# Mutating an antibody Fv against holo-[acyl-carrier-protein] synthase

## The starting design

The starting design was an antibody Fv of 237 residues, set against holo-[acyl-carrier-protein] synthase from an unclassified Hydrogenobaculum. Nothing was measured at the bench: every structure and every effect on binding described here was computed.

Target sequence: MLGIDIIKNIRIAKALERFGYHFLNRVYTEYEINLCKMNVECLSGRFAAKEASIKAFSFLSIRRFSFRDFEVVKSKNGIPELRIKDAYINDFLKAQKLKPFISISHEKEFSVAVCYITKEERIC

Starting Fv: VH: QVQLVQSGAEVKETGESLNISCKVSGNSFLFRFTSWVRQMPGNGLEWMGRIIGKDSDTNYRPSFQGHVTISADKSTSTAYLQWRSLKASDTAMYYCARLTFLLNPKGKPQPSFGIWGQGTMVTVSS VL: EIVMTQSPLTLPVTPGAPASISCRSSQSLYYDDGVNLLDWYLQKPGQSPQLLIYLASDRLSGVPDRFSGSGSGTDFTLKISRVEAEDVGVYYCMQNDESYDFGQGTRLEIK

Residues are numbered sequentially along each chain, without a standard antibody scheme.

The Fv sat on a largely helical surface, with the heavy chain making most of the contacts. In CDR-H1, heavy-chain F31 rested on target I10, R32 formed a salt bridge with target E17, and F33 lay against target K14 and E17, hydrogen bonding to the latter through its backbone. In CDR-H2, heavy-chain I52 covered target I10 and K14, K54 paired with target E109, and D55 and D57 both paired with target K14. Heavy-chain D57 also paired with target R18, which lay near the like-charged heavy-chain R50.

CDR-H3 spread across target L16, E17, G20, Y21, L24 and M38, while light-chain V35 touched target Y21. Each round was compared with the parent sequence, meaning the best design up to that point.

## Round 1: heavy-chain L99Y

In terms of predicted binding, heavy-chain L99Y was a large step backward from the parent sequence. The leucine, in CDR-H3, had packed against target E17, but the variant could not be placed on the target with confidence. A bulky, rigid ring may have been hard to fit beside that glutamate. The mutation was dropped.

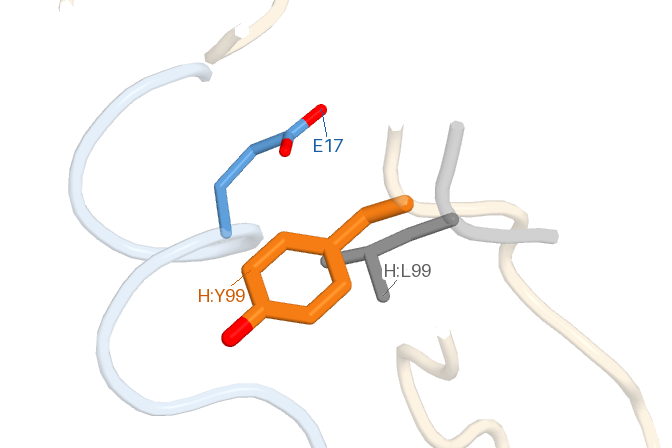
Heavy-chain L99Y beside target E17, with the old side chain in gray, the new one in orange and the target in blue. Dashes in these pictures mark polar contacts in a single prediction; only those that persist from model to model count as bonds in the text.

## Round 2: heavy-chain R32I/light-chain E98L

With heavy-chain R32I/light-chain E98L, predicted binding deteriorated sharply, and neither mutation was kept. No reliable pose emerged. Isoleucine could not replace the arginine's salt bridge to target E17, whereas light-chain E98, in CDR-L3, had only grazed target R18 and F19. The salt bridge was the likelier loss, although the pairing left this unproven.

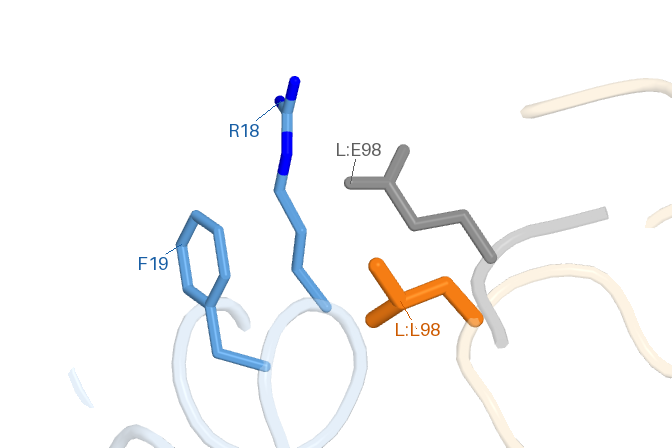
Light-chain E98L with target R18 and F19.

## Round 3: heavy-chain D55N/light-chain E98D

Following heavy-chain D55N/light-chain E98D, modelled binding was greatly reduced, and the parent sequence stood. Again the pose was uncertain. Asparagine kept the size of heavy-chain D55 but lacked the charge that had paired with target K14. The light-chain mutation merely shortened a peripheral acid, though its effect could not be separated.

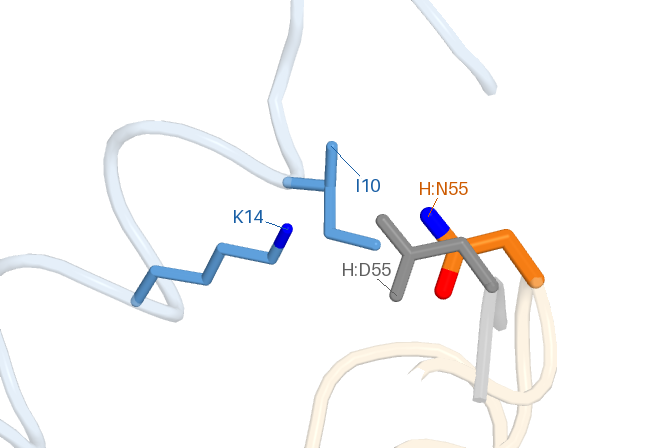
Heavy-chain D55N with target I10 and K14.

## Round 4: heavy-chain F31Y/light-chain Y31T

For heavy-chain F31Y/light-chain Y31T, binding was expected to increase greatly, and this variant became the parent sequence. The heavy-chain tyrosine kept the ring on target I10 and also reached target A13. Light-chain position 31, in CDR-L1, made no steady contact before or after.

Nearby, however, light-chain D33 gained packing and a hydrogen bond with target H22, and heavy-chain Q110 bonded to the backbone of target Y21. Wider aromatic coverage and a resettling of the loops were both plausible causes, so neither mutation earned sole credit.

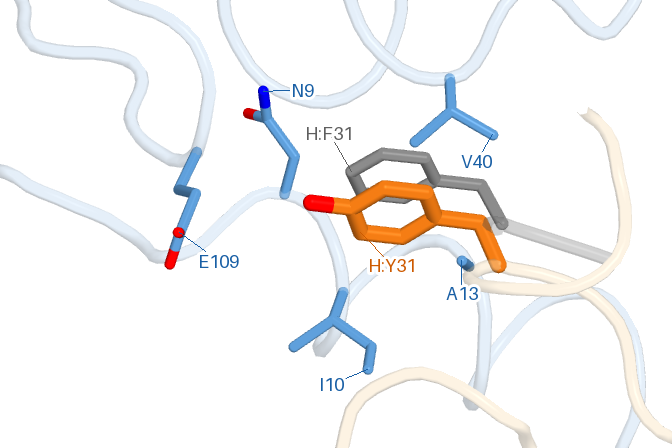
Heavy-chain F31Y with target N9, I10, A13, V40 and E109.

## Round 5: heavy-chain I52V/F101A

The heavy-chain I52V/F101A variant was predicted to lose much of its affinity and was discarded. V52 still touched target I10 and K14. In CDR-H3, A101 retained target M38 but gave up L16 and E17, and heavy-chain P109 lost its own contact with M38. Removing the ring probably left this patch underfilled, although the smaller valine may have contributed.

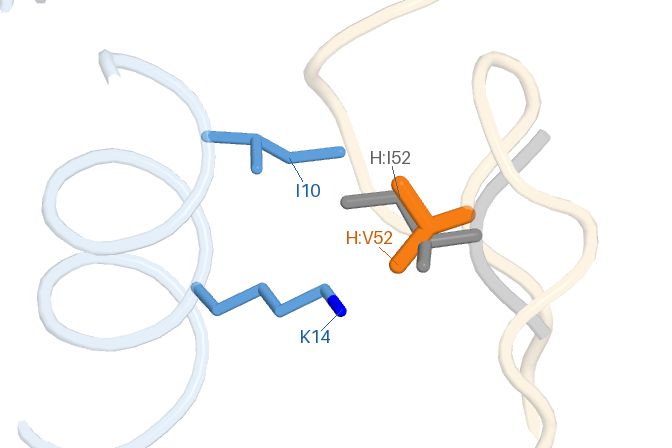
Heavy-chain I52V with target I10 and K14.

## Round 6: heavy-chain Y31H/L99H

In the model, heavy-chain Y31H/L99H was a step backward and was not retained. H31 touched target I10 but no longer A13. H99 gained a hydrogen bond to target E17, and heavy-chain P111 moved against that residue, but the backbone bond from heavy-chain F33 to E17 disappeared. The new bond apparently did not compensate for these losses.

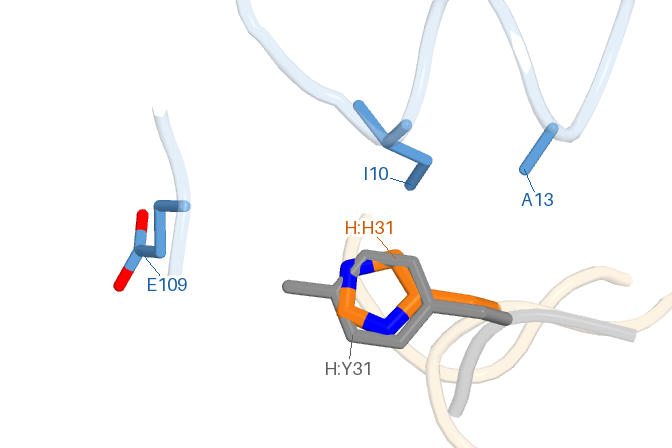
Heavy-chain Y31H with target I10, A13 and E109.

## Round 7: heavy-chain P109A

With heavy-chain P109A, predicted binding improved, giving a new parent sequence. This CDR-H3 proline had rested on target Y21, L24 and M38. Alanine instead packed on target L24 and I33 and made a backbone hydrogen bond to target N25. Replacing proline frees a backbone NH and relaxes the loop, either of which could have allowed this fit.

Heavy-chain Y31, R50 and P111 also gained contacts with target N9, R18 and L24, respectively. The heavy-chain Q110 and light-chain D33 contacts acquired in round 4 were lost, suggesting that they were dispensable.

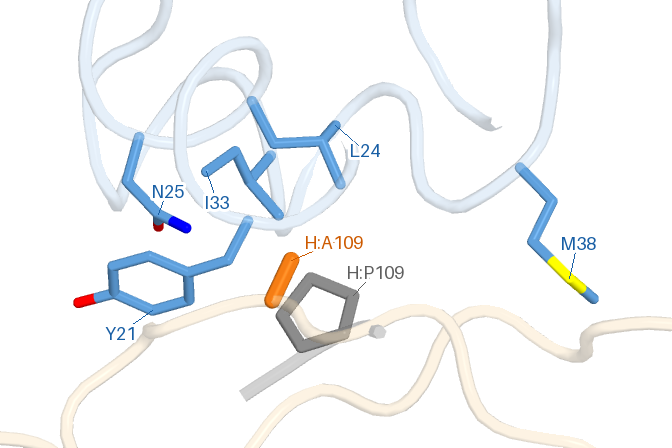
Heavy-chain P109A with target Y21, L24, N25, I33 and M38.

## Round 8: heavy-chain D57N/L99Y

Following heavy-chain D57N/L99Y, computed binding was much reduced, and both mutations were dropped. N57 still lay against target K14 but lost the salt bridges to target K14 and R18. Y99 packed on target E17, while heavy-chain F33 lost its backbone bond and F101 its packing there.

Because L99Y had fared badly alone, the cost of neutralizing D57 remained uncertain. Every ring tried at position 99 had accompanied a decline, consistent with crowding around target E17.

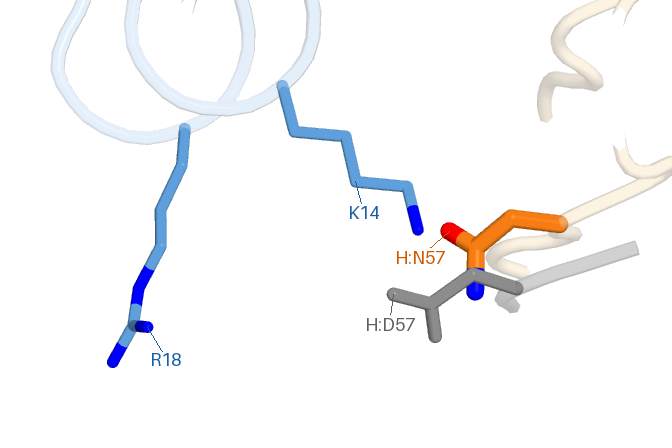
Heavy-chain D57N with target K14 and R18.

## Round 9: heavy-chain F33L/light-chain D33E

For heavy-chain F33L/light-chain D33E, binding was expected to fall steeply, so the parent sequence remained. The phenylalanine had spanned target K14, E17 and R18. Leucine touched only E17, without the backbone hydrogen bond, and heavy-chain R50 replaced R32 as that glutamate's salt-bridge partner.

Meanwhile, light-chain D33 had packed on and hydrogen bonded to target Y21, which the longer glutamate scarcely reached. Either disruption could have been costly.

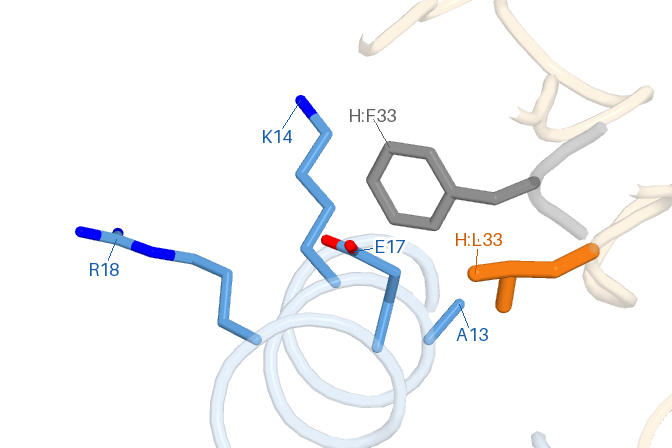
Heavy-chain F33L with target A13, K14, E17 and R18.

## Round 10: heavy-chain F101L/P111L

The heavy-chain F101L/P111L variant was predicted to gain affinity and became the parent sequence. L101 left target L16 and E17, kept M38, and reached L24, I33 and K37. L111 exchanged the proline's contact with target G20 for E17 and M38 while keeping L24. Heavy-chain R32 also gained packing on target M38, and R50 bonded to the backbone of target E17.

The two leucines appeared to share a mostly hydrophobic patch, though their individual contributions were unresolved. Read alongside round 5, this suggested that position 101 needed nonpolar bulk but not necessarily a ring.

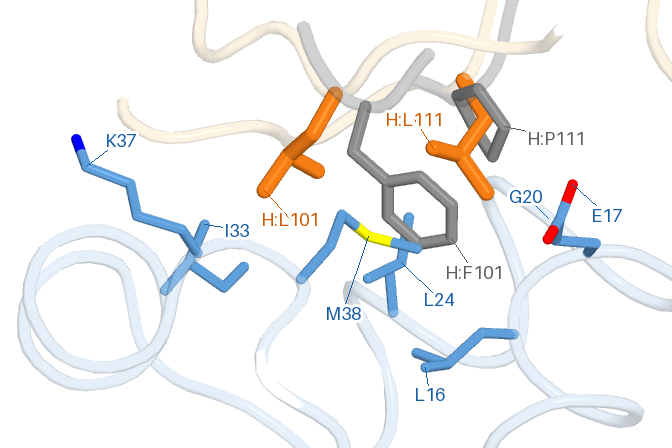
Heavy-chain F101L/P111L with target L16, E17, G20, L24, I33, K37 and M38.

## Round 11: heavy-chain F33T

In terms of predicted binding, heavy-chain F33T fell behind the parent sequence and was set aside. Threonine kept packing on target E17 but lost K14 and the backbone hydrogen bond. As in round 9, heavy-chain R50 took the E17 salt bridge from R32, and this time heavy-chain L99 lost contact too. This single mutation supported the inference that the phenylalanine ring organized its neighbors around target E17.

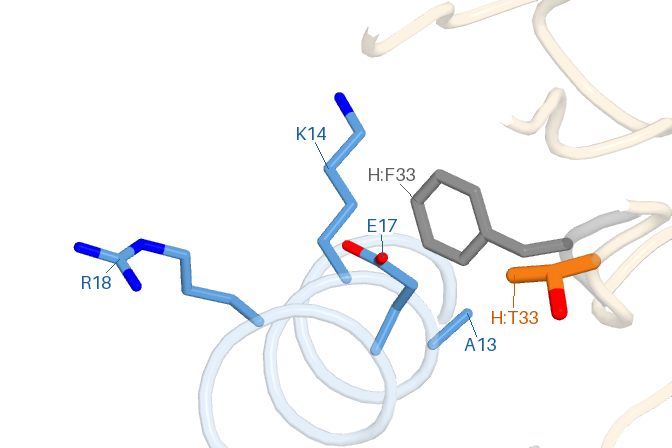
Heavy-chain F33T with target A13, K14, E17 and R18.

## Round 12: heavy-chain I52L/D55E

With heavy-chain I52L/D55E, modelled binding persisted essentially unchanged, and the pair was not adopted. L52 covered target I10 and K14 as isoleucine had. E55 preserved the salt bridge to target K14 and added contact with I10. These sites seemed to tolerate new shapes when hydrophobicity and charge were conserved.

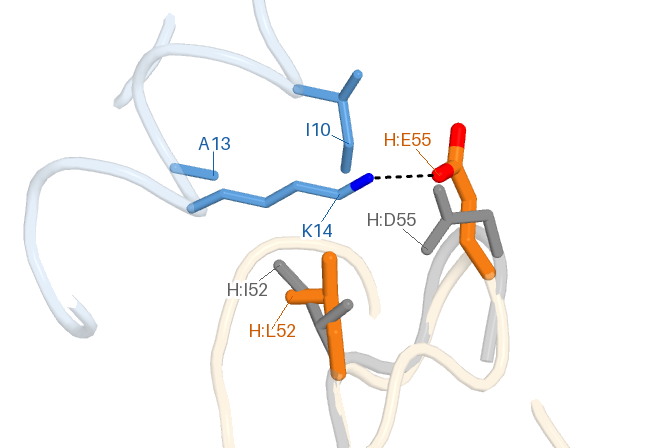
Heavy-chain I52L/D55E with target I10, A13 and K14.

## Round 13: heavy-chain T100V/K108H

Following heavy-chain T100V/K108H, predicted binding was about the same, and the parent sequence was kept. Neither threonine nor valine at position 100 made steady target contact. H108 packed on target Y21 just as lysine had, suggesting that this CDR-H3 contact did not require a full positive charge.

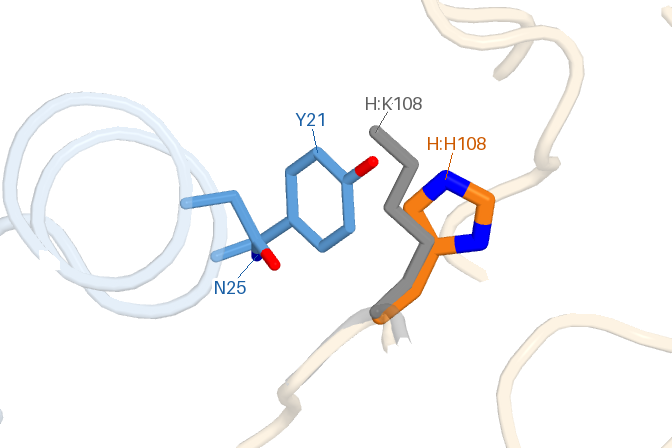
Heavy-chain K108H with target Y21 and N25.

## Round 14: heavy-chain I52Q

For heavy-chain I52Q, binding was expected to decrease greatly, and the mutation was rejected. The variant had no dependable pose. Isoleucine, valine and leucine had all packed on target I10 and K14, so a polar amide probably suited neither I10 nor the hydrocarbon stem of the lysine.

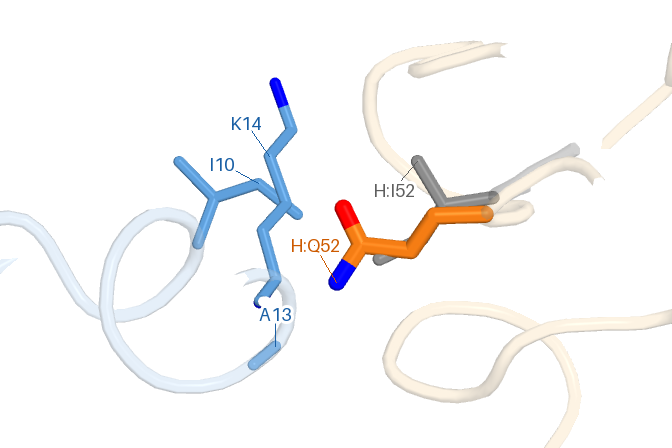
Heavy-chain I52Q laid onto the parent's pose, with target I10, A13 and K14.

## Round 15: heavy-chain R50Y/light-chain L55I

The heavy-chain R50Y/light-chain L55I variant was predicted to lose substantial affinity and was not carried forward. The arginine had hydrogen bonded to the backbone of target E17, and the CDR-L2 leucine had packed on target Y21. Tyrosine may have been unable to reproduce that bond, but without a trustworthy pose the contacts could not settle the cause.

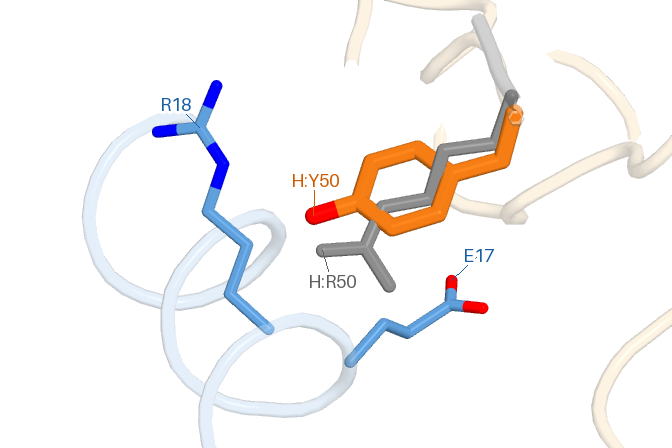
Heavy-chain R50Y laid onto the parent's pose, with target E17 and R18.

## The final design

The best design was the round 10 variant, carrying heavy-chain F31Y/F101L/P109A/P111L and light-chain Y31T. Its predicted binding was far better than that of the starting Fv, and its interface was modelled with confidence.

Final Fv: VH: QVQLVQSGAEVKETGESLNISCKVSGNSFLYRFTSWVRQMPGNGLEWMGRIIGKDSDTNYRPSFQGHVTISADKSTSTAYLQWRSLKASDTAMYYCARLTLLLNPKGKAQLSFGIWGQGTMVTVSS VL: EIVMTQSPLTLPVTPGAPASISCRSSQSLYTDDGVNLLDWYLQKPGQSPQLLIYLASDRLSGVPDRFSGSGSGTDFTLKISRVEAEDVGVYYCMQNDESYDFGQGTRLEIK

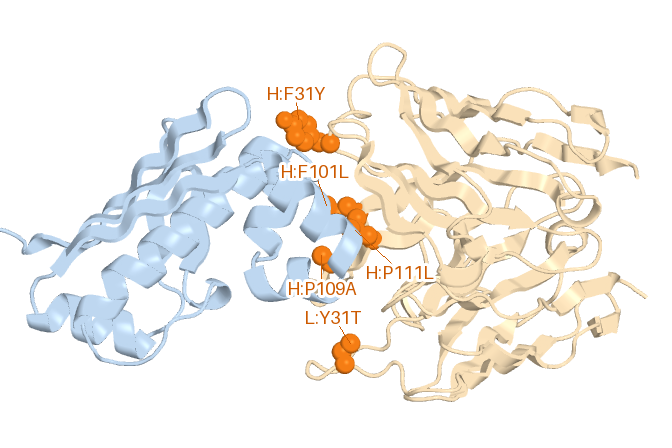
The final complex, with the target in pale blue, the Fv in pale orange and the side chains that differ from the start as orange spheres.

## What this target wants from a binder

Around target E17, the predictions favored a closely fitted heavy-chain cluster: phenylalanine at 33, leucine at 99, and arginines at 32 and 50 supplying a salt bridge and a bond to the target backbone. Around target I10 and K14, they favored tyrosine at heavy-chain 31, isoleucine or leucine at 52, and acids at 55 and 57. The evidence for the charged residues and the tyrosine came only from paired mutations.

The hydrophobic patch at target L24, I33 and M38 was best served by leucines at heavy-chain 101 and 111 and by alanine at 109, whose backbone bonded to target N25. Target Y21 was enclosed by heavy-chain K108 and light-chain T31, D33, V35, L37 and L55, with the aspartate supplying a hydrogen bond.

The predictions argued against a ring at heavy-chain 99, a smaller side chain at 33 and a polar one at 52. Less certainly, they also disfavored stripping the bulk from heavy-chain 101 or removing the charges that faced target K14 and E17.